# Antibody substitutions against Immunity protein 50

The target is Immunity protein 50 of a polymorphic toxin system from Pseudomonadota.

Target sequence: MHFSTLLIHDATLSAIYVSWEAARCDIRLLPVGLPPHMLVFEGFTSIELPRRESWGPSSSVNSSAELKTGQFEIELQSGDTLRIEAAHWSFRPEVG

Starting Fv (heavy chain HC and light chain LC, each numbered sequentially): VH: QVQLVQSGAEVKKPGSSVKVSCKASGGTFDDPLIGWVRQAPGQGLEWMGVISPVYGMTDYPQRFQGRVTITADESTATAYMELRSLRSDDTAVYYCARTTGEEDSSRGYGYWGQGTLVTVSS VL: DIQMTQSPSSLSASVGDRVTITCRASDMIYNFLNWYQHKPGEAPKLLIYSASNLHTGVPSRFSGSGSGTDFTLTINNLQPEDFATYYCQQGKKRPLSFGGGTKVEIK

Structure prediction before any mutation:
Amino acid sequence: MHFSTLLIHDATLSAIYVSWEAARCDIRLLPVGLPPHMLVFEGFTSIELPRRESWGPSSSVNSSAELKTGQFEIELQSGDTLRIEAAHWSFRPEVG
Amino acid sequence: QVQLVQSGAEVKKPGSSVKVSCKASGGTFDDPLIGWVRQAPGQGLEWMGVISPVYGMTDYPQRFQGRVTITADESTATAYMELRSLRSDDTAVYYCARTTGEEDSSRGYGYWGQGTLVTVSS
Amino acid sequence: DIQMTQSPSSLSASVGDRVTITCRASDMIYNFLNWYQHKPGEAPKLLIYSASNLHTGVPSRFSGSGSGTDFTLTINNLQPEDFATYYCQQGKKRPLSFGGGTKVEIK
């Protein structure tokens, strides 16, 4: 399953959870027209989570891509780009 | 080899709707993004939107928001594109297209339907 | 939205020529750039994906290069079947967008 199959444009980012010990970064998203989902990165080796909001406040996703295997980029409409290097990713409805 | 077969040509009046079908001959949509691209006479290619059947997600250009709906029926391996409130400048050949597999992160379309001519005239 | 500016809009060439078509993105698209060939009455055909990779069955006389914002499609030893319109398309950010096309005509 390619990361490119995630159509998360205009999804609302509500939370980011990081477990250092588990090397896990979970991003809670509210996709347009769907219930909340978790975008989970496992085995991360780097995360960059800027929150400068140079274009103004926003938590809406503008674009997302896997630039090459294991290197992920999520650009917010605030002008902030989240960058994650991780071994695995998954996307599933938030459980309970 | 995957083949995409589209419904036949249509002639429509302004203000009406058209729904074009795109059936995968392989019988499944398990992997790919299914996109829709049109070409008006004398014009270039224009992207109209996409569906990810696995996640039940769609995305559309702003200019088509509210006018286009892309759906997929996995039981029949058929995708649909409905364009509403038709205008004369919607006259075009409409193509469905699908990405080239699991390794293609470029979002390139390696498989194309034969095209469906939609003519909008009064 | 990312605009793709393709140059030239048309060119005339002879069989055997080397032709070069350029495409520029209005924003960083890394290597998310695809090239298509389109002939009248046919569906577009993918030639190059991810800037430089030949799609299955595409002759080796076609090549793609570039990254970031500037990209080039090169056709070496132009053949009669290569007279067509060529489009670049970015896949980095939705909405996906195509260049305006380059019509390659016989001289």
């Amino acid at each position: 399953m390619h990361f490119s199959t995630l159509l998360i444009h205009d999804a609302t980012l509500s939370a980011i959870y990081v477990s250092w010990e588990a090397a896990r970064c979970d991003i809670r998203l509210l996709p347009v027209g769907l219930p909340p989902h978790m975008l989970v990165f496992e085995g991360f080796t780097s995360i960059e989570l800027p929150r400068r909001e140079s274009w103004g406040p926003s938590s809406s996703v503008n674009s997302s891509a896997e630039l090459k295997t294991g290197q992920f980029e999520i650009e917010l409409q605030s002008g902030d780009t989240l960058r994650i290097e991780a071994a695995h990713w998954s996307f599933r409805p938030e459980v309970g | 080899q995957v083949q995409l077969v589209q419904s036949g040509a249509e002639v429509k009046k302004p203000g009406s709707s058209v729904k074009v079908s795109c059936k995968a001959s392989g019988g499944t949509f398990d992997d790919p993004l299914i996109g829709w691209v049109r070409q008006a006479p004398g014009q270039g290619l224009e992207w109209m939107g996409v569906i990810s059947p696995v996640y039940g997600m769609t995305d559309y250009p702003q200019r088509f928001q509210g006018r286009v709906t892309i759906t997929a029926d996995e039981s029949t391996a058929t995708a649909y594109m409905e364009l509403r409130s038709l205008r004369s400048d919607d006259t075009a050949v409409y193509y469905c297209a699908r990405t080239t597999g699991e390794e293609d992160s470029s979002r390139g379309y390696g498989y194309w339907g034969q095209g469906t001519l939609v003519t909008v005239s009064s | 939205d990312i605009q793709m500016t393709q140059s030239p809009s048309s060119l005339s060439a002879s069989v055997g020529d080397r032709v070069t078509i350029t495409c520029r993105a209005s924003d960083m698209i890394y290597n998310f750039l695809n090239w298509y060939q389109h002939k009248p009455g046919e569906a577009p055909k993918l030639l190059i994906y991810s800037a430089s990779n030949l799609h299955t069955g595409v002759p080796s006389r076609f090549s793609g290069s570039g990254s970031g914002t500037d990209f080039t499609l090169t056709i070496n030893n132009l053949q009669p079947e290569d007279f067509a319109t060529y489009y670049c398309q970015q896949g980095k950010k939705r909405p996906l967008s195509f260049g305006g096309g380059t019509k390659v005509e016989i001289k």

Every structure and binding outcome here comes from computation, not measurement.

## HC M57I and LC K93R

This pair is predicted to be deleterious. In the starting design, HC M57 lies against target L7, I8, P31, L34 and F91, while LC K93 touches target S63. Branched isoleucine may fit that hydrophobic patch less well than flexible methionine, but the variant has no reliable pose and neither substitution is isolated.

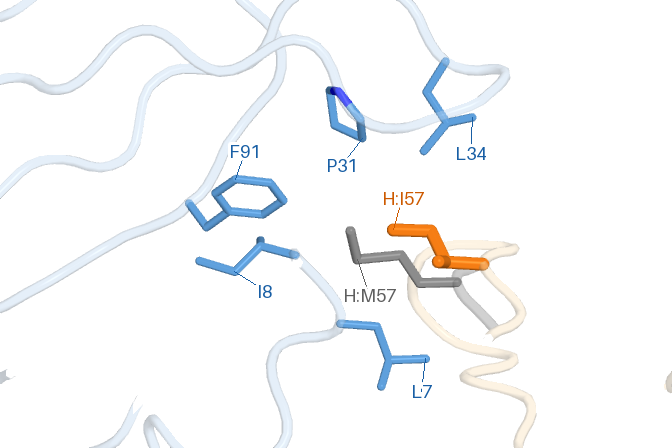
HC M57I near target L7, I8, P31, L34 and F91, with the old side chain gray, the new one orange and target residues blue. Throughout, dashed lines are the polar contacts of just the one model drawn; the text follows the consensus of the predictions, so the two can differ.

## LC K93Q

Predicted affinity is lower. Lysine rests against target S63, whereas glutamine only grazes target N62, S63 and E75. Neighboring LC K92 also loses its salt bridge to target E73, so the cost may be partly indirect.

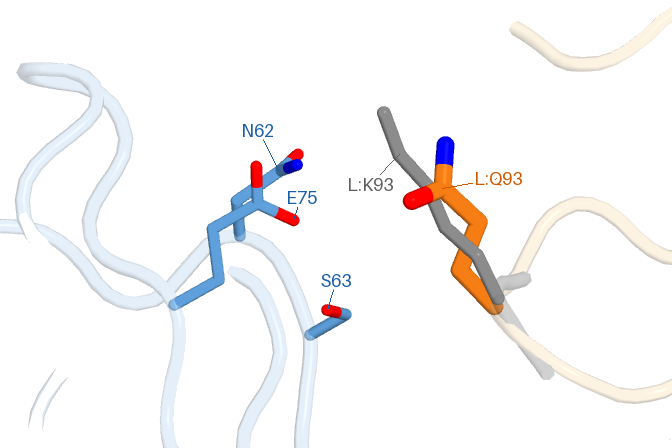
LC K93Q beside target N62, S63 and E75.

## LC R94Y

This substitution brings a predicted gain and enters the working design. Arginine contacts target L7 and hydrogen-bonds to the backbone of target L6. Tyrosine gives up that bond but lies against both target L7 and H9. An aromatic ring seems to suit this loop, even though HC M57 loses contact with target I8.

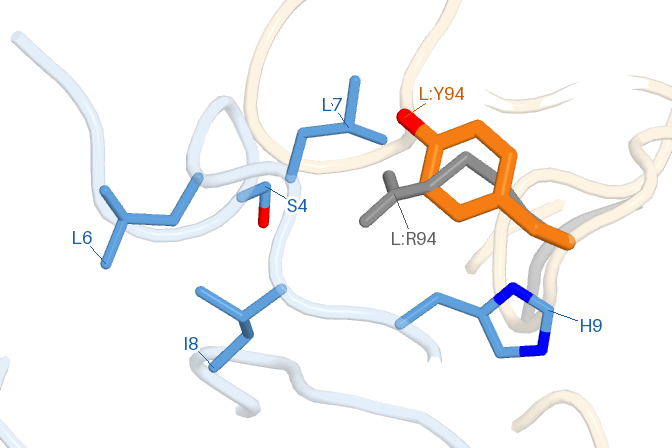
LC R94Y with target S4, L6, L7, I8 and H9.

## LC K92L

The variant is predicted to be strongly deleterious. In the working design, LC K92 touches target A65, hydrogen-bonds to target S63 and forms a salt bridge with target E73. Leucine can make neither polar interaction, which probably explains why no dependable pose emerges.

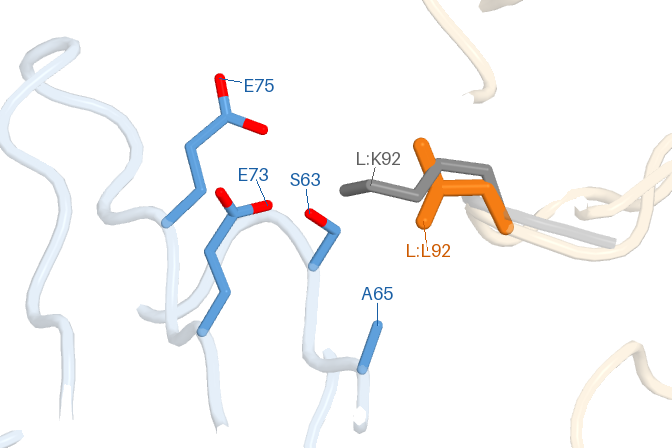
LC K92L, overlaid on the earlier pose, near target S63, A65, E73 and E75.

## HC M57W, HC S105Y and LC Y30V

Together these give a large predicted loss. Beforehand, HC M57 covers target L7, P31, L34 and F91, HC S105 makes a backbone hydrogen bond with target S4, and LC Y30 contacts target L67 and hydrogen-bonds to target E73. The new aromatics may crowd the interface, and valine lacks tyrosine's hydroxyl, but the pose is too uncertain to separate these effects.

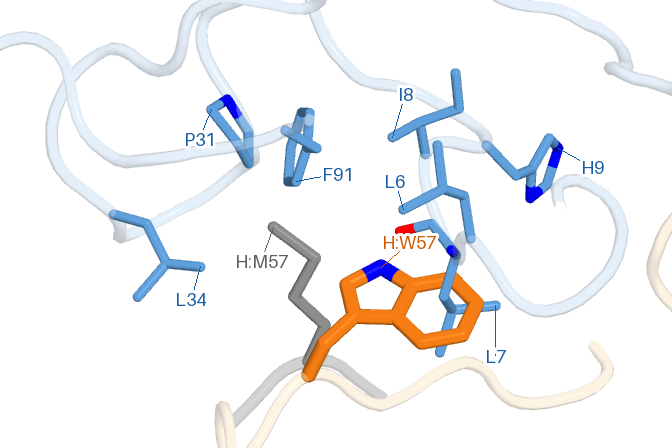
HC M57W, overlaid on the earlier pose, near target L7, P31, L34 and F91.

## HC L33Y

Predicted affinity is much lower. Leucine sits against target T5 and L7, and with tyrosine the complex cannot be modelled confidently. This site probably has little room for an aromatic ring.

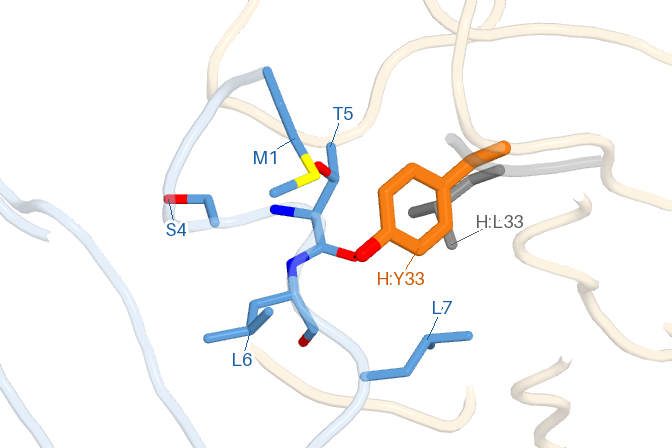
HC L33Y beside target S4, T5, L6 and L7.

## HC R107T and LC F32W

This combination is also predicted to be strongly deleterious, and its pose is unreliable. HC R107 hydrogen-bonds to the backbone of target S4 and S64, a span that threonine is probably too short to bridge. LC F32 rests on target A65 and L67, where tryptophan may be too bulky. Either change could be responsible.

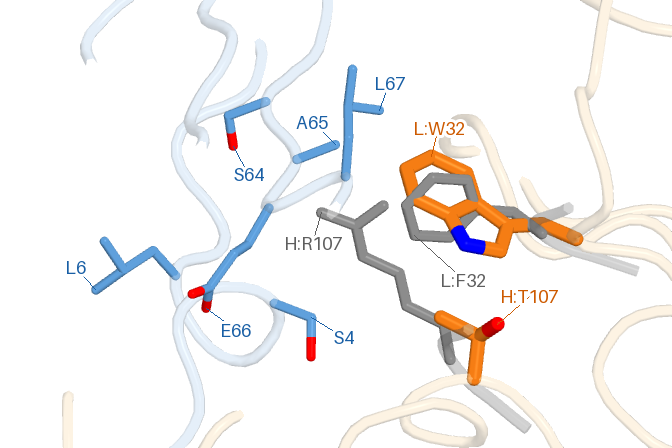
HC R107T and LC F32W near target S4, S64, A65 and L67.

## HC S52N and HC D59L

The pair is predicted to be beneficial, and both are carried forward. HC N52 keeps serine's contact with target L7 and hydrogen-bonds to the backbone of target T5, as serine does in the starting design but not after LC R94Y. HC L59 trades aspartate's hydrogen bond to target H9 for nonpolar contact with target L7 and H9.

Elsewhere, HC V54 reaches target M1, HC M57 regains target I8, and LC K93 hydrogen-bonds to target N62. Better enclosure of target L7 may contribute, though the credit cannot be divided.

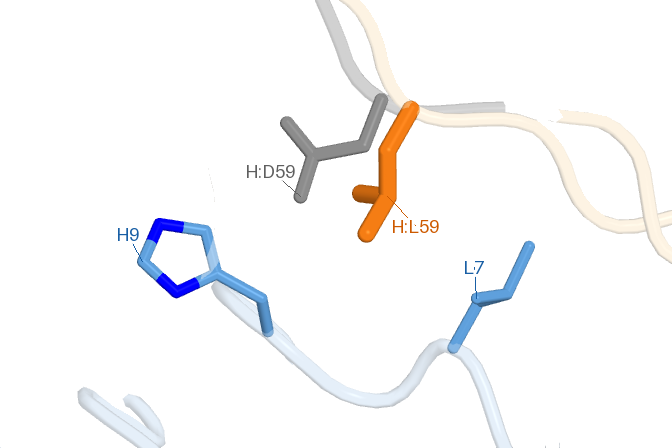
HC D59L beside target L7 and H9.

## HC Y55L and HC D104I

Predicted affinity is higher, and both join the working design. HC L55 retains tyrosine's contacts with target M1 and F91 but not L6, and HC P32 loses target M1. Where aspartate touches only target H2, HC I104 also reaches target T5 and makes a backbone hydrogen bond with target S4. Replacing a charge with nonpolar surface here plausibly helps, although neither substitution is tested alone.

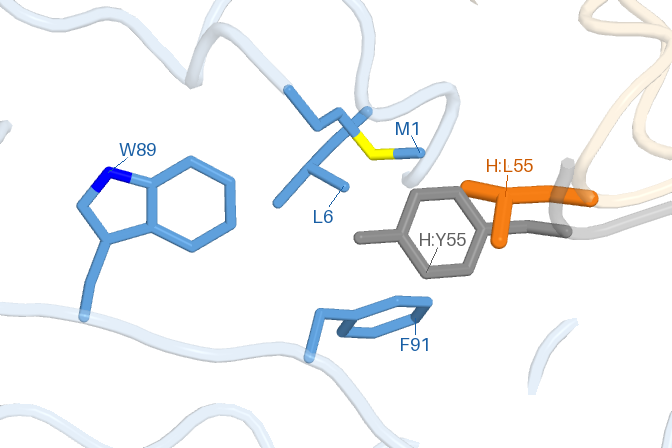
HC Y55L among target M1, L6, W89 and F91.

## HC L33F and HC L55P

The result is a large predicted loss. HC F33 keeps leucine's contact with target T5 but loses L7, consistent with an aromatic ring fitting poorly here. HC P55 retains target F91 but exchanges M1 for L34, and proline may also distort its loop. HC M57 loses target P31 and LC Y94 loses target H9, suggesting a wider disturbance.

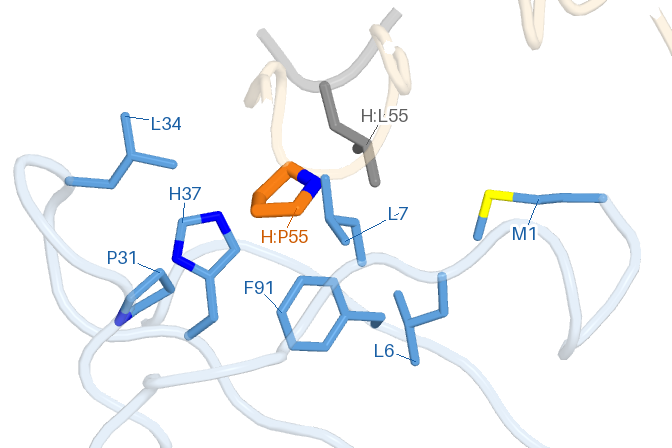
HC L55P near target M1, L34 and F91.

## HC D31V and HC V50I

This variant is predicted to be neutral and is not adopted. HC D31 only brushes target T5, and valine there makes no lasting contact. HC I50 touches target L7 just as valine does, so the extra carbon appears to add little.

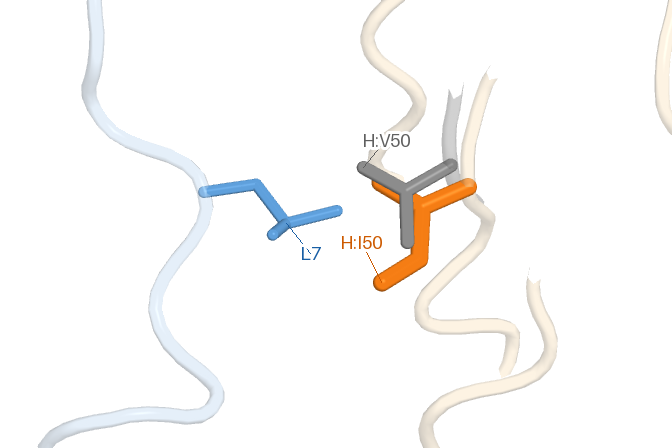
HC V50I next to target L7.

## LC Y30F and LC F32W

Predicted affinity falls sharply. LC F30 still touches target L67 but lacks the hydroxyl that bonds to target E73. LC W32 keeps target A65 and loses L67. The hydrogen bonds from HC I104 to target S4 and from LC K92 to target S63 also disappear. A missing polar partner and an oversized ring could both contribute.

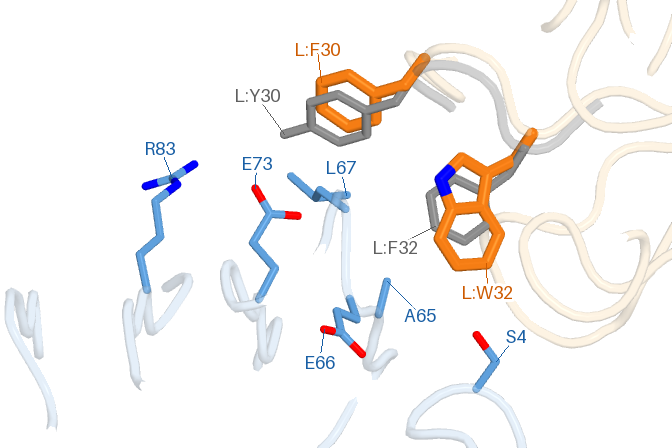
LC Y30F and LC F32W near target A65, L67, E73 and R83.

## HC G101P, LC Y30R and LC K93T

These substitutions yield a predicted gain, and all are kept. LC R30 preserves contact with target L67 and replaces tyrosine's hydrogen bond to target E73 with a salt bridge, despite the like charge of nearby target R83. LC T93 touches target N62 rather than S63. Neither glycine nor proline at HC 101 has a steady target contact.

LC K92 gains a salt bridge to target E75, and LC Y94 a backbone hydrogen bond with target H9. Meanwhile, HC I104 loses its bond to target S4, LC F32 leaves target L67, and LC K92 leaves target A65. Better pairing with the glutamates may outweigh these losses, but no substitution is isolated.

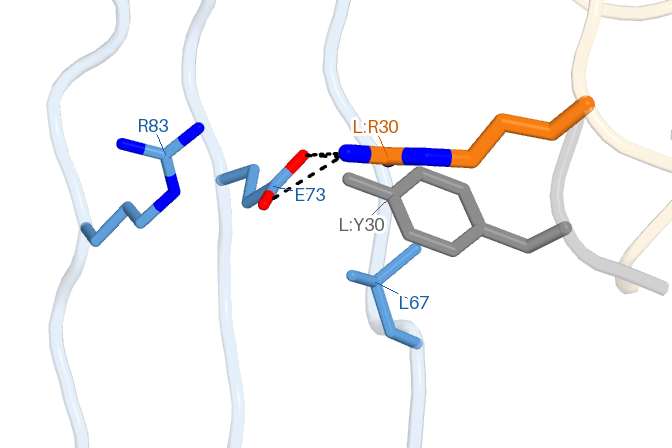
LC Y30R with target L67, E73 and R83.

## HC L59I and LC F32S

The pair is predicted to be deleterious. Isoleucine keeps leucine's contact with target L7, whereas serine gives up phenylalanine's contact with target A65. Removing the ring is the likelier cause, though the altered branching at HC 59 may also matter.

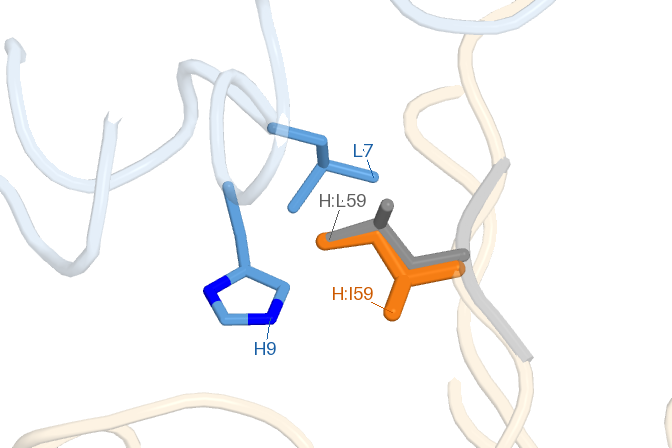
HC L59I beside target L7 and H9.

## LC Y94R

Restoring arginine causes a large predicted loss. It keeps the contact with target L7 and the backbone bond with target H9, and adds hydrogen bonds to the backbone of target S4 and L6. HC I104 also regains its bond to target S4. However, the ring against target H9 is gone, and the new bonds may not repay the cost of burying a charge.

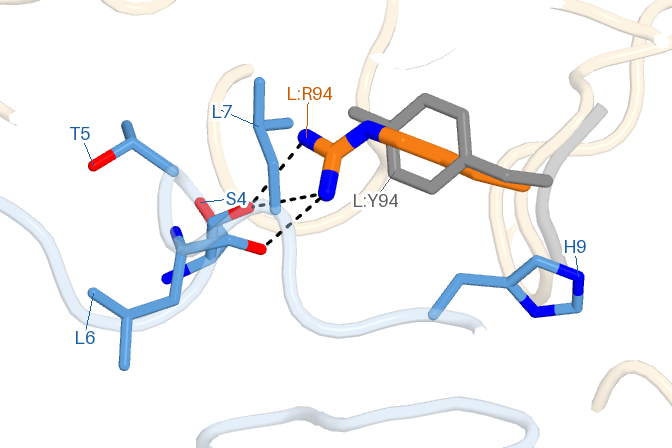
LC Y94R with target S4, T5, L6, L7 and H9.

## HC L55Y and LC Y94R

Predicted affinity is again much lower. HC Y55 extends leucine's contact with target M1 to L6 and F91, while LC R94 again trades the ring against target H9 for bonds to the target backbone. LC T93 gains target S63, and HC L59 loses target L7. Since LC Y94R alone gives a large predicted loss, HC Y55 offers no rescue, and its own effect is unclear.

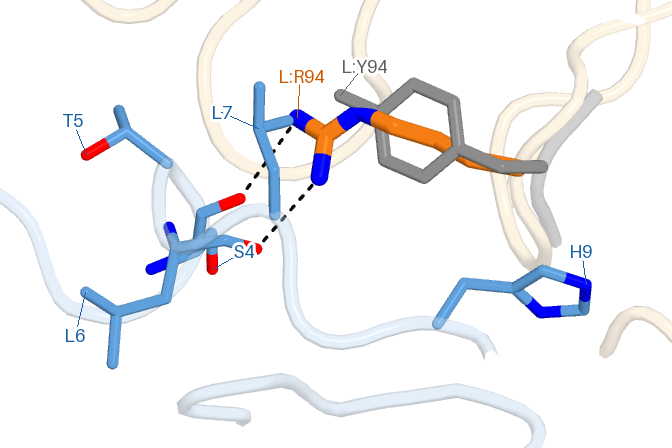
LC Y94R near target S4, T5, L6, L7 and H9.

## The best design and what the target favors

The best design carries HC S52N, Y55L, D59L, G101P and D104I with LC Y30R, K93T and R94Y. Its predicted affinity is much higher than the starting design's, and its interface is modelled confidently.

Final sequence: VH: QVQLVQSGAEVKKPGSSVKVSCKASGGTFDDPLIGWVRQAPGQGLEWMGVINPVLGMTLYPQRFQGRVTITADESTATAYMELRSLRSDDTAVYYCARTTPEEISSRGYGYWGQGTLVTVSS VL: DIQMTQSPSSLSASVGDRVTITCRASDMIRNFLNWYQHKPGEAPKLLIYSASNLHTGVPSRFSGSGSGTDFTLTINNLQPEDFATYYCQQGKTYPLSFGGGTKVEIK

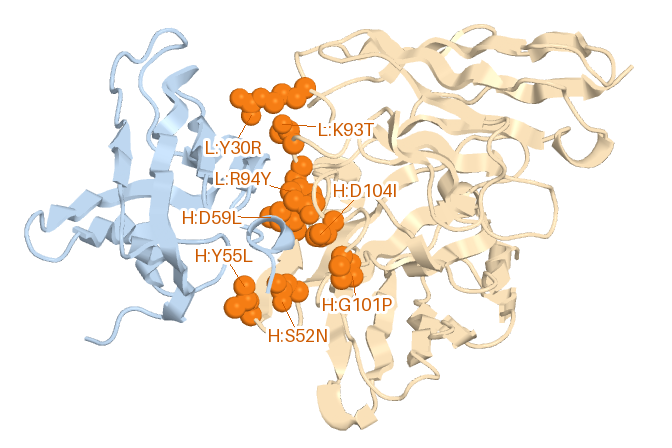
The final complex, with the target pale blue, the binder pale orange and side chains that differ from the start as orange spheres.

The predictions favor a largely nonpolar enclosure of target L7 by HC L33, V50, M57 and L59, with tyrosine at LC 94 also covering target H9. HC M57 extends to target P31, L34 and F91, while aliphatic HC V54, L55 and I104 cover target M1, H2 and T5. HC N52 and R107 supply hydrogen bonds to the target backbone.

On the light chain, the models favor positive side chains at LC 30 and 92 facing target E73 and E75, and phenylalanine at LC 32 against target A65. They argue against tyrosine at HC 33, leucine at LC 92, glutamine at LC 93 and arginine at LC 94. Phenylalanine at HC 33, replacing HC M57, R107 or LC F32, and a nonpolar LC 30 also look unfavorable, although that evidence comes only from combined substitutions.